Mutating an antibody Fv against a bacterial oxidoreductase domain

The target is a bacterial Gfo/Idh/MocA-like oxidoreductase N-terminal domain-containing protein, possibly just one domain of it: MNNKRLGIGFIGGGFITRFHIQSLLAVRDVDVIGVMSKTLKSAEESADLANQIGVGDNAKAYKSITDMIADPKINALWVCSPNFARIETFEEIANAISSGKR

The starting binder is an antibody Fv with a heavy chain (HC) and a light chain (LC): VH: EVQLLESGGGLVQPGGSLRLSCAASGFTIGDYSMSWVRQAPGKGLEWVSSILTFEDLKYYADSVKGRFTISRDNSKNTLYLQMNSLRAEDTAVYYCARMPRTTSDSPEDDEVWGQGTTVTVSS VL: QAVLTQPASLSASPGASASLTCTLRSGLNVGRYRIYWYQQKPGSPPQYLLRYYSDSSKQQGSGVPSRFSGSKDASANAGILLISGLQSEDEADYYCMILDIAKWVFGGGTKLTVL

Predicted structure:
């Protein structure tokens, strides 16, 4: 665990995401790098929270998983989307991986 | 136009209390994180307290923790700073500020500062 | 140990450039921080000038002339505010700031004199 930081991309920008962002204050060597949401404003609010409380490393908001995972600082994804949208989310991840983004 | 106007400053003895107000216009105060920043005479800027949009999380400088309380009343579109157990080193101009946005380049999300209200703590 | 260090004063001639530095203390890496800059004239509140994280992540404040720009010097662990084409109205105090756990951490300020 010497020099490796965990860079999190969140999938989902709602209350659950913001609750988890706040809990990262108690966690070492973790940075929020991105928040993806189909509702860009909710992603913006969640990324802004991460930056405001110091768990973000220039966290940014995204409308697509493909755009978010292009950031090389992201090495983990945290899925906070509703259960009924979970299949759609996995398809987006698979498509982004197939295009060589990660 | 987005504006912030502080009031409630004055002369107070050590150990006394004051409540500062910051009236917002041109935006809804509950939609933005807000801060108090002070400046002692002839000195630099010092952050005092912030209240975030998420769950109204509140943060305080160590120099004021336990003595000052930040709050807001969304129905009056007003931010407050309750200052208790005042000390001479609390003497400053107190500014209300809309906290910097990090994820938007829109001018509507620019940070905004008020004109300040003066607090003098003197025996 | 101050978190942010700024020189107390700087002088420059009209029409020249001034380079104002904001040095982070040892243990902090300027590359991981968004640097905010403010101008303050006597008797007035601070005015937001700009913020800089990288050339692809920066923002100029509304109404702030393009002759004000931000950058970083990684070897010096410092944020930089460059003011080109100095005018007499640029004479002011300049503060840098970073956000650290919802705290606004300010530098001590630089008094810029335009001679």
């Amino acid at each position: 665990m010497n020099n490796k930081r965990l860079g999190i991309g969140f999938i989902g920008g709602g209350f659950i995401t913001r609750f988890h962002i706040q809990s990262l204050l108690a966690v070492r060597d973790v940075d929020v790098i991105g928040v993806m949401s189909k509702t860009l404003k909710s992603a913006e609010e969640s990324a802004d929270l991460a930056n405001q409380i110091g768990v973000g490393d220039n966290a940014k908001a995204y409308k697509s998983i493909t755009d978010m995972i292009a950031d090389p600082k992201i090495n983990a994804l945290w899925v906070c989307s509703p259960n009924f949208a979970r299949i759609e989310t996995f398809e987006e991840i698979a498509n982004a991986i197939s295009s060589g983004k990660r | 136009e987005v504006q912030l106007l502080e009031s409630g400053g004055g002369l107070v003895q050590p150990g006394g209390s004051l409540r500062l107000s910051c009236a917002a216009s041109g935006f809804t105060i509950g939609d933005y994180s807000m801060s108090w920043v002070r400046q002692a005479p002839g000195k630099g800027l010092e952050w005092v307290s912030s209240i975030l949009t998420f769950e109204d999380l509140k943060y305080y400088a160590d120099s004021v923790k336990g003595r000052f309380t930040i709050s807001r009343d969304n129905s009056k579109n007003t931010l407050y700073l309750q200052m208790n157990s005042l000390r001479a080193e609390d003497t400053a101009v107190y500014y209300c500020a809309r906290m910097p946005r990090t994820t938007s380049d829109s001018p509507e999300d620019d940070e905004v500062w008020g004109q300040g209200t003066t607090v003098t703590v003197s025996s | 140990q101050a978190v942010l260090t700024q020189p107390a004063s700087l002088s420059a001639s009209p029409g020249a450039s001034a380079s104002l530095t904001c040095t982070l203390r040892s243990g902090l890496n300027v590359g991981r921080y968004r640097i905010y800059w403010y101008q303050q004239k006597p008797g007035s509140p601070p005015q937001y000038l700009l913020r800089y994280y990288s050339d692809s992540s920066k923002q100029q404040g509304s109404g702030v002339p393009s002759r004000f720009s931000g950058s970083k010097d990684a070897s010096a662990n410092a944020g930089i505010l460059l003011i080109s084409g100095l005018q007499s109205e640029d004479e002011a105090d300049y503060y840098c700031m970073i956000l650290d756990i919802a705290k606004w951490v300010f530098g001590g300020g630089t008094k810029l004199t335009v001679l």

The site is largely helical. HC Phe54 lies against target Phe15, Arg18, Phe19 and Leu49, while CDR-H3 follows the helix bearing target Glu44, Asp48, Asn51 and Gln52. The LC meets a target loop at Asp57 and Asn58. Binder residues are always labelled HC or LC, and numbering is sequential along each chain. All structures and binding outcomes here come from prediction, not measurement.

The first design mutates LC tyrosine 33 to lysine in CDR-L1, where the tyrosine has no lasting contact with the target. When evaluated, the mutation is predicted to help binding, and this design becomes the running best. The lysine finds no steady partner either, so direct contacts do not explain the gain.

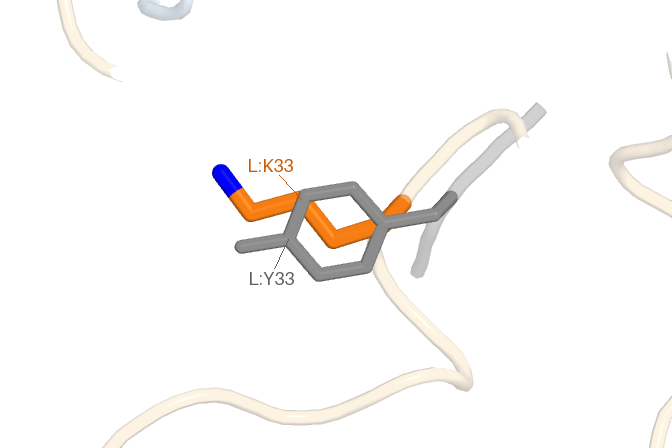
LC tyrosine 33 to lysine, with the old side chain gray and the new one orange; target residues, blue in close-ups, are too distant to appear here. The close-ups each come from a single predicted structure, whose polar contacts are dashed; the text goes by what most predictions agree on, which may be fewer bonds.

Next comes LC alanine 102 to glycine in CDR-L3. In the running best, the alanine rests on target Ile53 and shares a backbone hydrogen bond with it. Our calculations indicate that the mutation is about neutral toward complex formation, so the alanine stays. Glycine keeps the hydrogen bond but gives up the packing, and LC Arg32 loses its salt bridge to target Asp31. A bond between backbones needs no side chain, which may explain the tolerance.

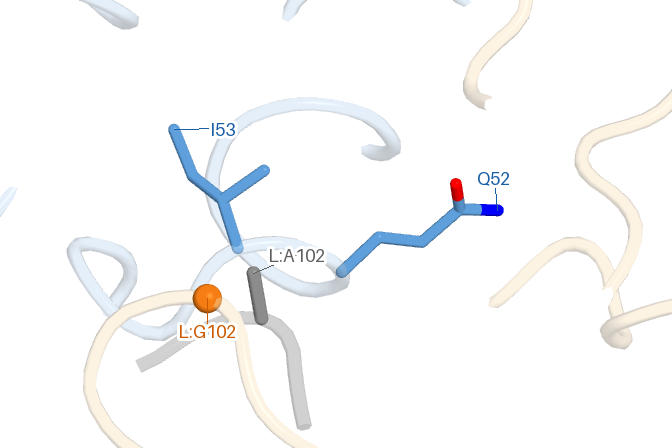
LC alanine 102 to glycine, with target Gln52 and Ile53.

The next design pairs HC arginine 101 to lysine in CDR-H3 with LC arginine 34 to glutamine in CDR-L1. The HC arginine grazes target Asp48, and the LC arginine hydrogen bonds to target Asn58. Our model estimates that the pair boosts binding, and both mutations join the running best. The new residues only brush those same partners. Elsewhere, HC Tyr59 and LC Ala102 settle against target Leu25, while the salt bridge from LC Arg32 to target Asp31 disappears. The added nonpolar packing may outweigh the lost polar contacts, but neither mutation can be credited alone.

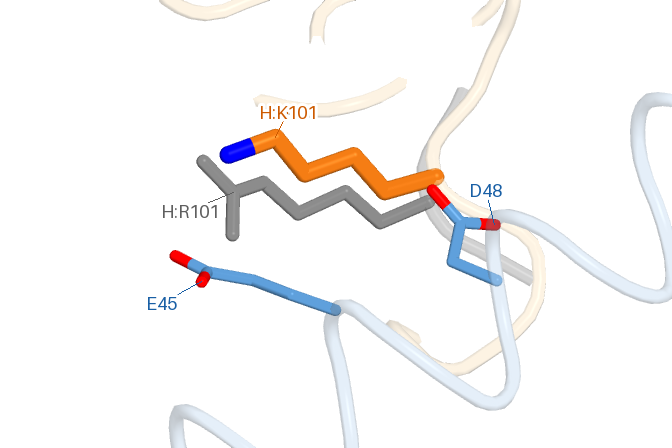
HC arginine 101 to lysine, with target Glu45 and Asp48.

HC lysine 101 to histidine is then combined with LC serine 57 to tyrosine in CDR-L2. The lysine just reaches target Asp48, and the serine hydrogen bonds to target Asn58. Checked in silico, this looks like a downgrade, and neither mutation is kept. The histidine remains marginal, while the tyrosine lies against target Asn58 and Lys60 and hydrogen bonds to the latter. Trading away the serine's hydrogen bond for a bulky ring could be the cost, although the histidine may share the blame.

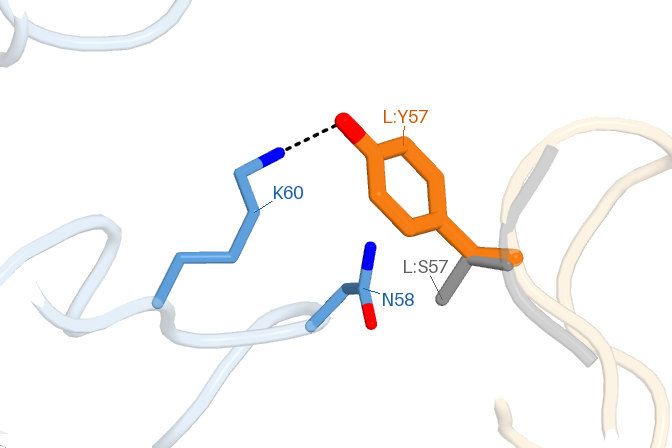
LC serine 57 to tyrosine, with target Asn58 and Lys60.

In CDR-H1, HC serine 33 to glutamine replaces a small side chain that hydrogen bonds to target Gln52. The predicted call is reduced binding, so the serine remains. The glutamine presses against target Gln52 without that bond, and LC Ala102 comes off target Leu25. HC Thr103 gains a hydrogen bond to the backbone of target Glu44, and LC Arg32 recovers its salt bridge, apparently without compensating. Glutamine is probably too long to put its polar group where the serine hydroxyl sits.

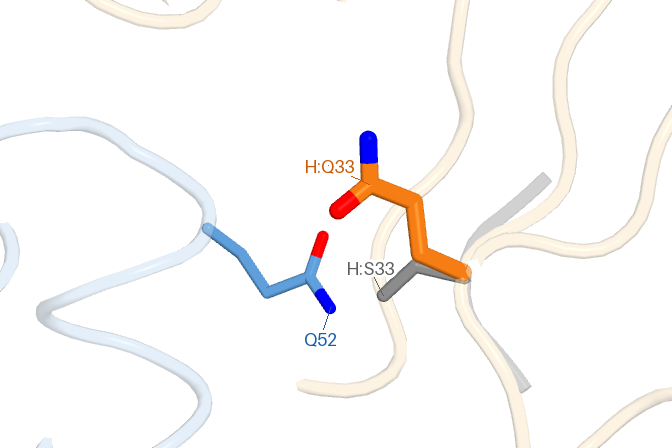
HC serine 33 to glutamine, with target Gln52.

Another design mutates HC phenylalanine 54 to glutamate in CDR-H2 and returns LC lysine 33 to tyrosine. The phenylalanine nestles among target Phe15, Arg18, Phe19 and Leu49, and the lysine now skims target Gly54. On evaluation, the pair is predicted to hurt binding severely and is dropped. The model cannot place this binder with confidence, so there are no new contacts to read. A charge in place of an aromatic ring plausibly suits this mostly nonpolar patch poorly, but the design also undoes an earlier favorable mutation.

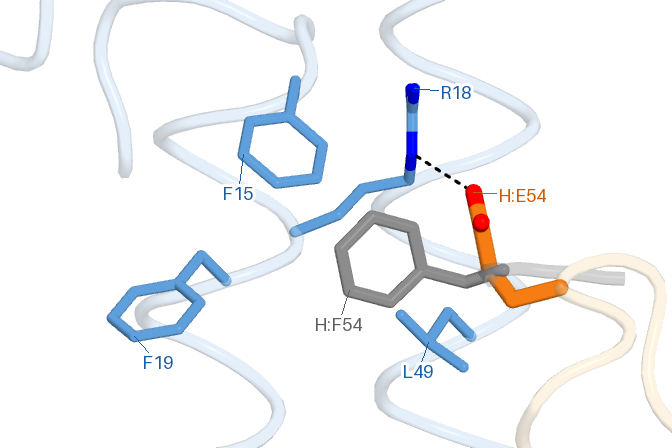
HC phenylalanine 54 to glutamate, with target Phe15, Arg18, Phe19 and Leu49.

HC serine 33 to glutamine appears again, now with LC tyrosine 53 to histidine in CDR-L2. The serine hydrogen bonds to target Gln52. The tyrosine hydrogen bonds to target Asp57 and Lys73 and lies across target Asp57 and Asn58. Our calculations indicate that the pair disfavors complex formation, and the running best stands. The glutamine again swaps a hydrogen bond for packing, while the histidine holds target Asp57 and Asn58 but misses Lys73. HC Leu52 gains contact with target Ile53, and HC Pro100 loses its backbone bond to target Gln52. Since the glutamine is unfavorable alone, the histidine's share is unclear.

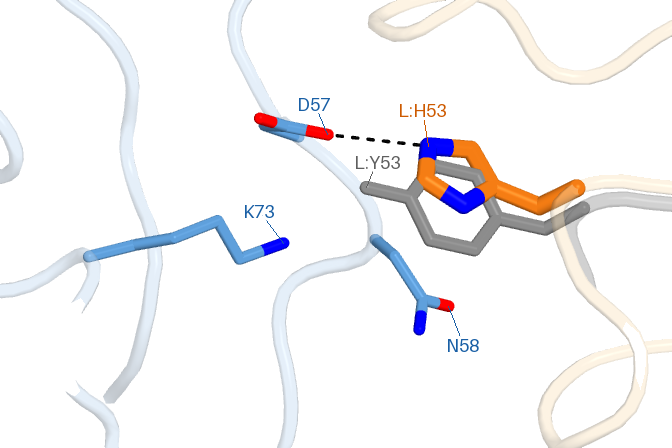
LC tyrosine 53 to histidine, with target Asp57, Asn58 and Lys73.

HC methionine 99 to lysine changes a CDR-H3 residue that leans on target Gln52. Our model estimates that this diminishes binding, so the methionine is retained. The lysine hardly meets target Gln52, HC Ser33 loses its hydrogen bond there, and both HC Tyr59 and LC Ala102 leave target Leu25. HC Thr103 does gain a bond to the backbone of target Glu44. The likely lesson is that a charged tip fits badly where methionine packs, unsettling other contacts.

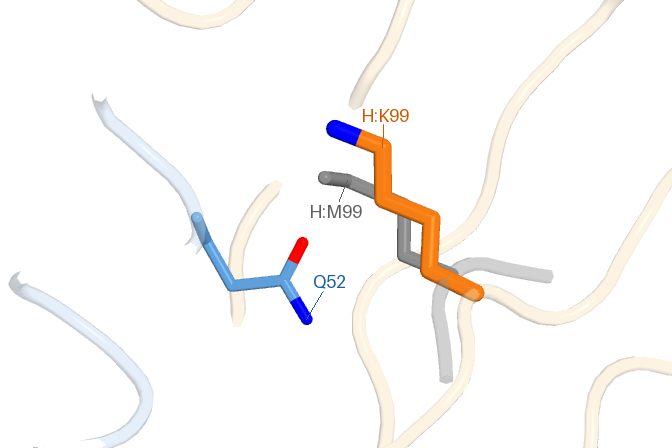
HC methionine 99 to lysine, with target Gln52.

Further along that loop, HC threonine 103 to tyrosine enlarges a residue resting on target Glu44, Ala47 and Asp48. An in silico check makes this look like a wash, and the threonine stays. The tyrosine gives up target Ala47 but hydrogen bonds to target Glu45, which also forms a salt bridge with HC Lys101. Meanwhile, HC Pro100 loses its backbone bond to target Gln52. The gains and losses may simply cancel.

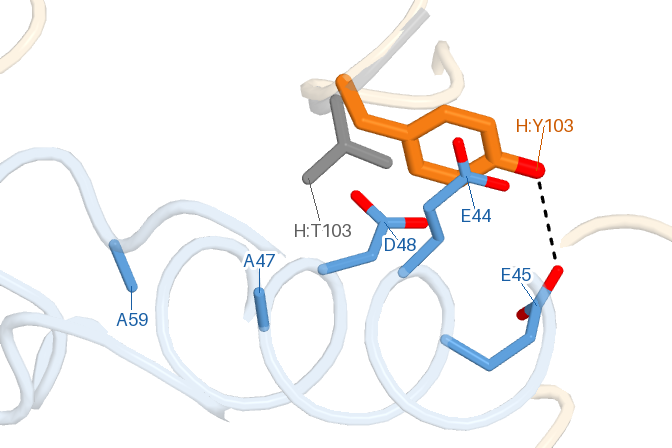
HC threonine 103 to tyrosine, with target Glu44, Glu45, Ala47 and Asp48.

The following design joins HC threonine 103 to isoleucine with LC tyrosine 53 to leucine. The threonine sits on target Glu44, Ala47 and Asp48, and the tyrosine engages target Asp57, Asn58 and Lys73. The prediction is greatly reduced binding, and both mutations are discarded. The isoleucine still meets target Glu44 and Asp48, but the leucine keeps only target Asn58, and LC Arg32 slips off target Asp57. Leucine's side chain cannot hydrogen bond, a likely handicap beside these charged residues, though the isoleucine may contribute too.

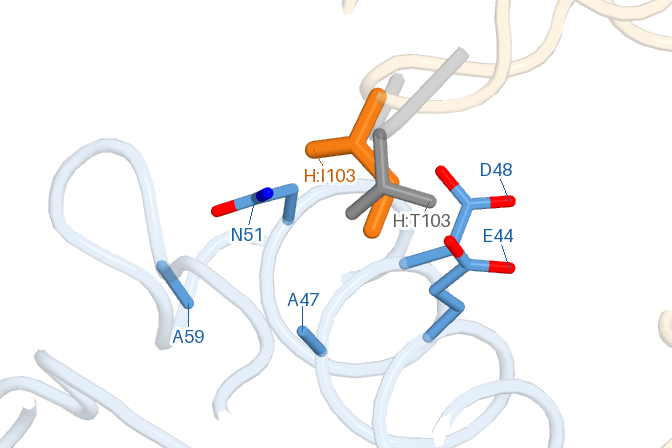
HC threonine 103 to isoleucine, with target Glu44, Ala47, Asp48 and Asn51.

Neighbors change together in HC proline 100 to alanine and HC lysine 101 to arginine. The proline's backbone hydrogen bonds to target Gln52, and the lysine lightly touches target Asp48. Evaluated together, they are predicted to neither help nor hurt binding appreciably, so neither is adopted. The alanine preserves the backbone bond, probably the feature that matters, and the arginine lies more fully against target Asp48. Restoring arginine at no apparent cost hints that LC Gln34 mattered in the earlier pair, but the alanine clouds that comparison.

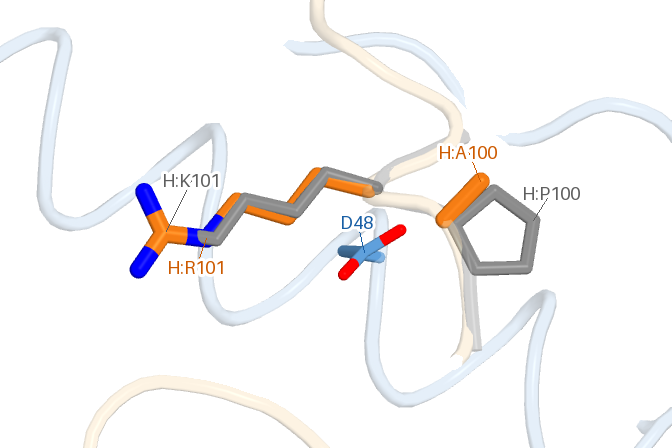
HC proline 100 to alanine and HC lysine 101 to arginine, with target Asp48.

LC tyrosine 53 to glutamine is tried alone, replacing the residue that covers target Asp57 and Asn58 and hydrogen bonds to target Asp57 and Lys73. Our calculations indicate that it disfavors complex formation, so the tyrosine remains. The glutamine only grazes target Asp57, and LC Arg32 loses its packing there too. Polarity alone seems insufficient: the rigid ring probably supplies a packing surface while holding its hydroxyl within reach of its partners.

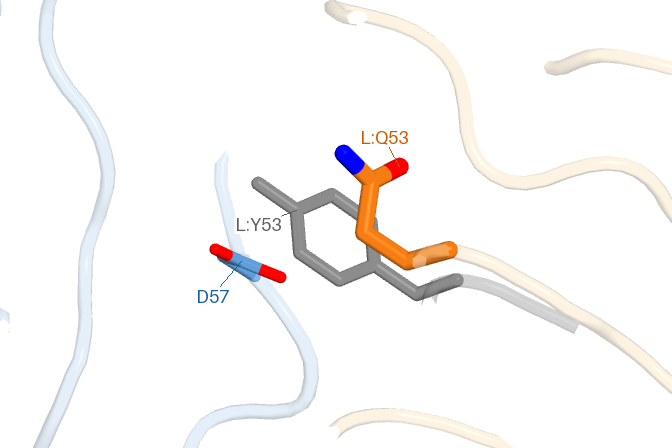
LC tyrosine 53 to glutamine, with target Asp57 and the old binder superimposed on the new pose.

In CDR-L3, LC leucine 99 to glutamine alters another residue resting against target Gln52. Our model estimates essentially no change in binding, and the leucine is kept. The glutamine packs in the same place, suggesting that either a polar or a nonpolar side chain of about this size can serve.

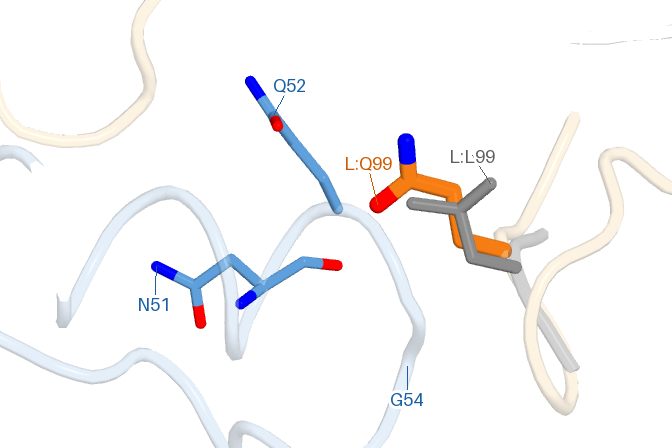
LC leucine 99 to glutamine, with target Asn51, Gln52 and Gly54.

Nearby, LC isoleucine 101 to asparagine changes a residue that only brushes target Leu25 and Ile53. Checked in silico, it looks like an upgrade and enters the running best. The asparagine touches the same residues just as faintly, so the contacts offer no explanation. A polar side chain may be more comfortable at this fringe of the interface, but that is conjecture.

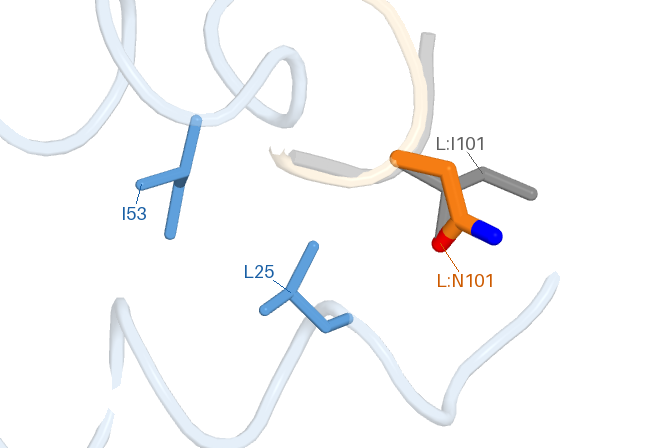
LC isoleucine 101 to asparagine, with target Leu25 and Ile53.

HC tyrosine 59 to isoleucine replaces a CDR-H2 ring that lies on target Leu25. The predicted call is weaker binding, and the running best is unchanged. The isoleucine makes no persistent target contact. HC Thr103 gains a hydrogen bond to target Asp48, while HC Thr102 loses its packing against target Asn51. Although nonpolar, isoleucine is probably too short to span the gap to target Leu25.

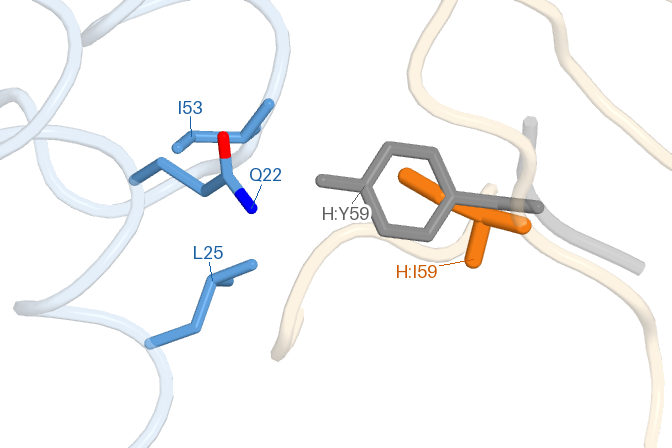
HC tyrosine 59 to isoleucine, with target Gln22, Leu25 and Ile53.

HC tyrosine 59 to arginine exchanges the same ring on target Leu25 for a long, charged side chain. On evaluation, it is predicted to hurt binding, so the tyrosine stays. The arginine makes only glancing contact with target Leu25. Together with the isoleucine result, this suggests that the position needs both reach and a broad nonpolar face.

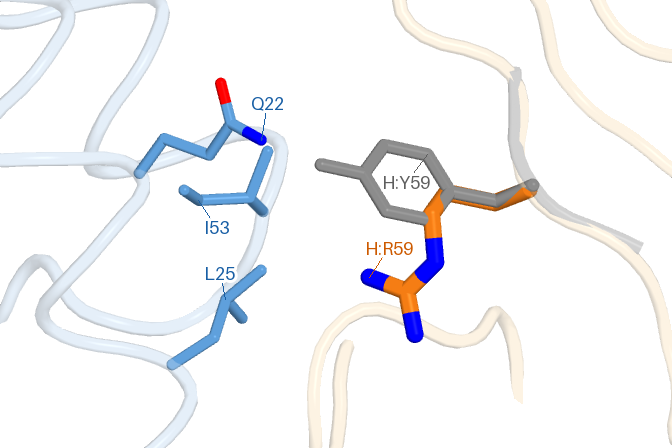
HC tyrosine 59 to arginine, with target Gln22, Leu25 and Ile53.

The best design overall carries HC arginine 101 to lysine, LC tyrosine 33 to lysine, LC arginine 34 to glutamine and LC isoleucine 101 to asparagine. It is predicted to bind far better than the start, and its interface is modelled with confidence.

Its sequence is: VH: EVQLLESGGGLVQPGGSLRLSCAASGFTIGDYSMSWVRQAPGKGLEWVSSILTFEDLKYYADSVKGRFTISRDNSKNTLYLQMNSLRAEDTAVYYCARMPKTTSDSPEDDEVWGQGTTVTVSS VL: QAVLTQPASLSASPGASASLTCTLRSGLNVGRKQIYWYQQKPGSPPQYLLRYYSDSSKQQGSGVPSRFSGSKDASANAGILLISGLQSEDEADYYCMILDNAKWVFGGGTKLTVL

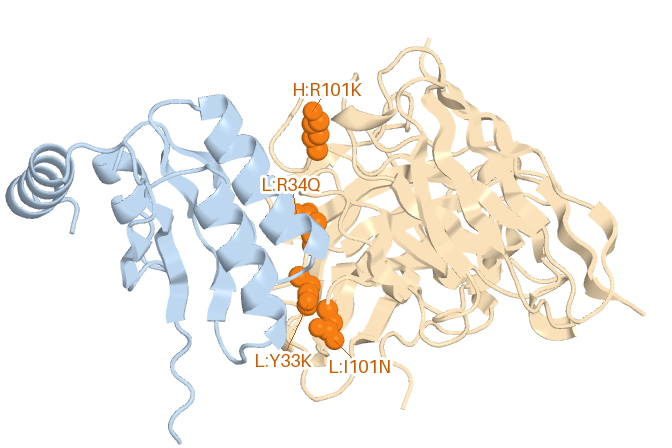
The final complex, with the target pale blue, the binder pale orange and the side chains that differ from the start as orange spheres.

Against this target, the predictions favor keeping the central contacts and varying the fringe, where all the retained mutations lie. They favor aromatic rings at HC 59 for target Leu25 and at LC 53, where tyrosine also bonds to target Asp57 and Lys73. The same probably holds for HC Phe54 on the patch around target Phe15 and Phe19, though it is changed only in a pair. Target Gln52 appears best served by small, polar HC Ser33, uncharged HC Met99 and the backbone at HC 100. The final model also retains hydrogen bonds from HC Thr102 to target Asp48 and Asn51 and from LC Ser57 to target Asn58, although neither position is tested alone.

Lightly engaged positions such as LC 33 and LC 101 are predicted to benefit from lysine and asparagine respectively, while HC 103, LC 99 and LC 102 tolerate some change without gain. The predictions argue against replacing the contacting rings, lengthening HC Ser33 or putting a positive charge at HC 99, even when a new hydrogen bond or salt bridge appears elsewhere.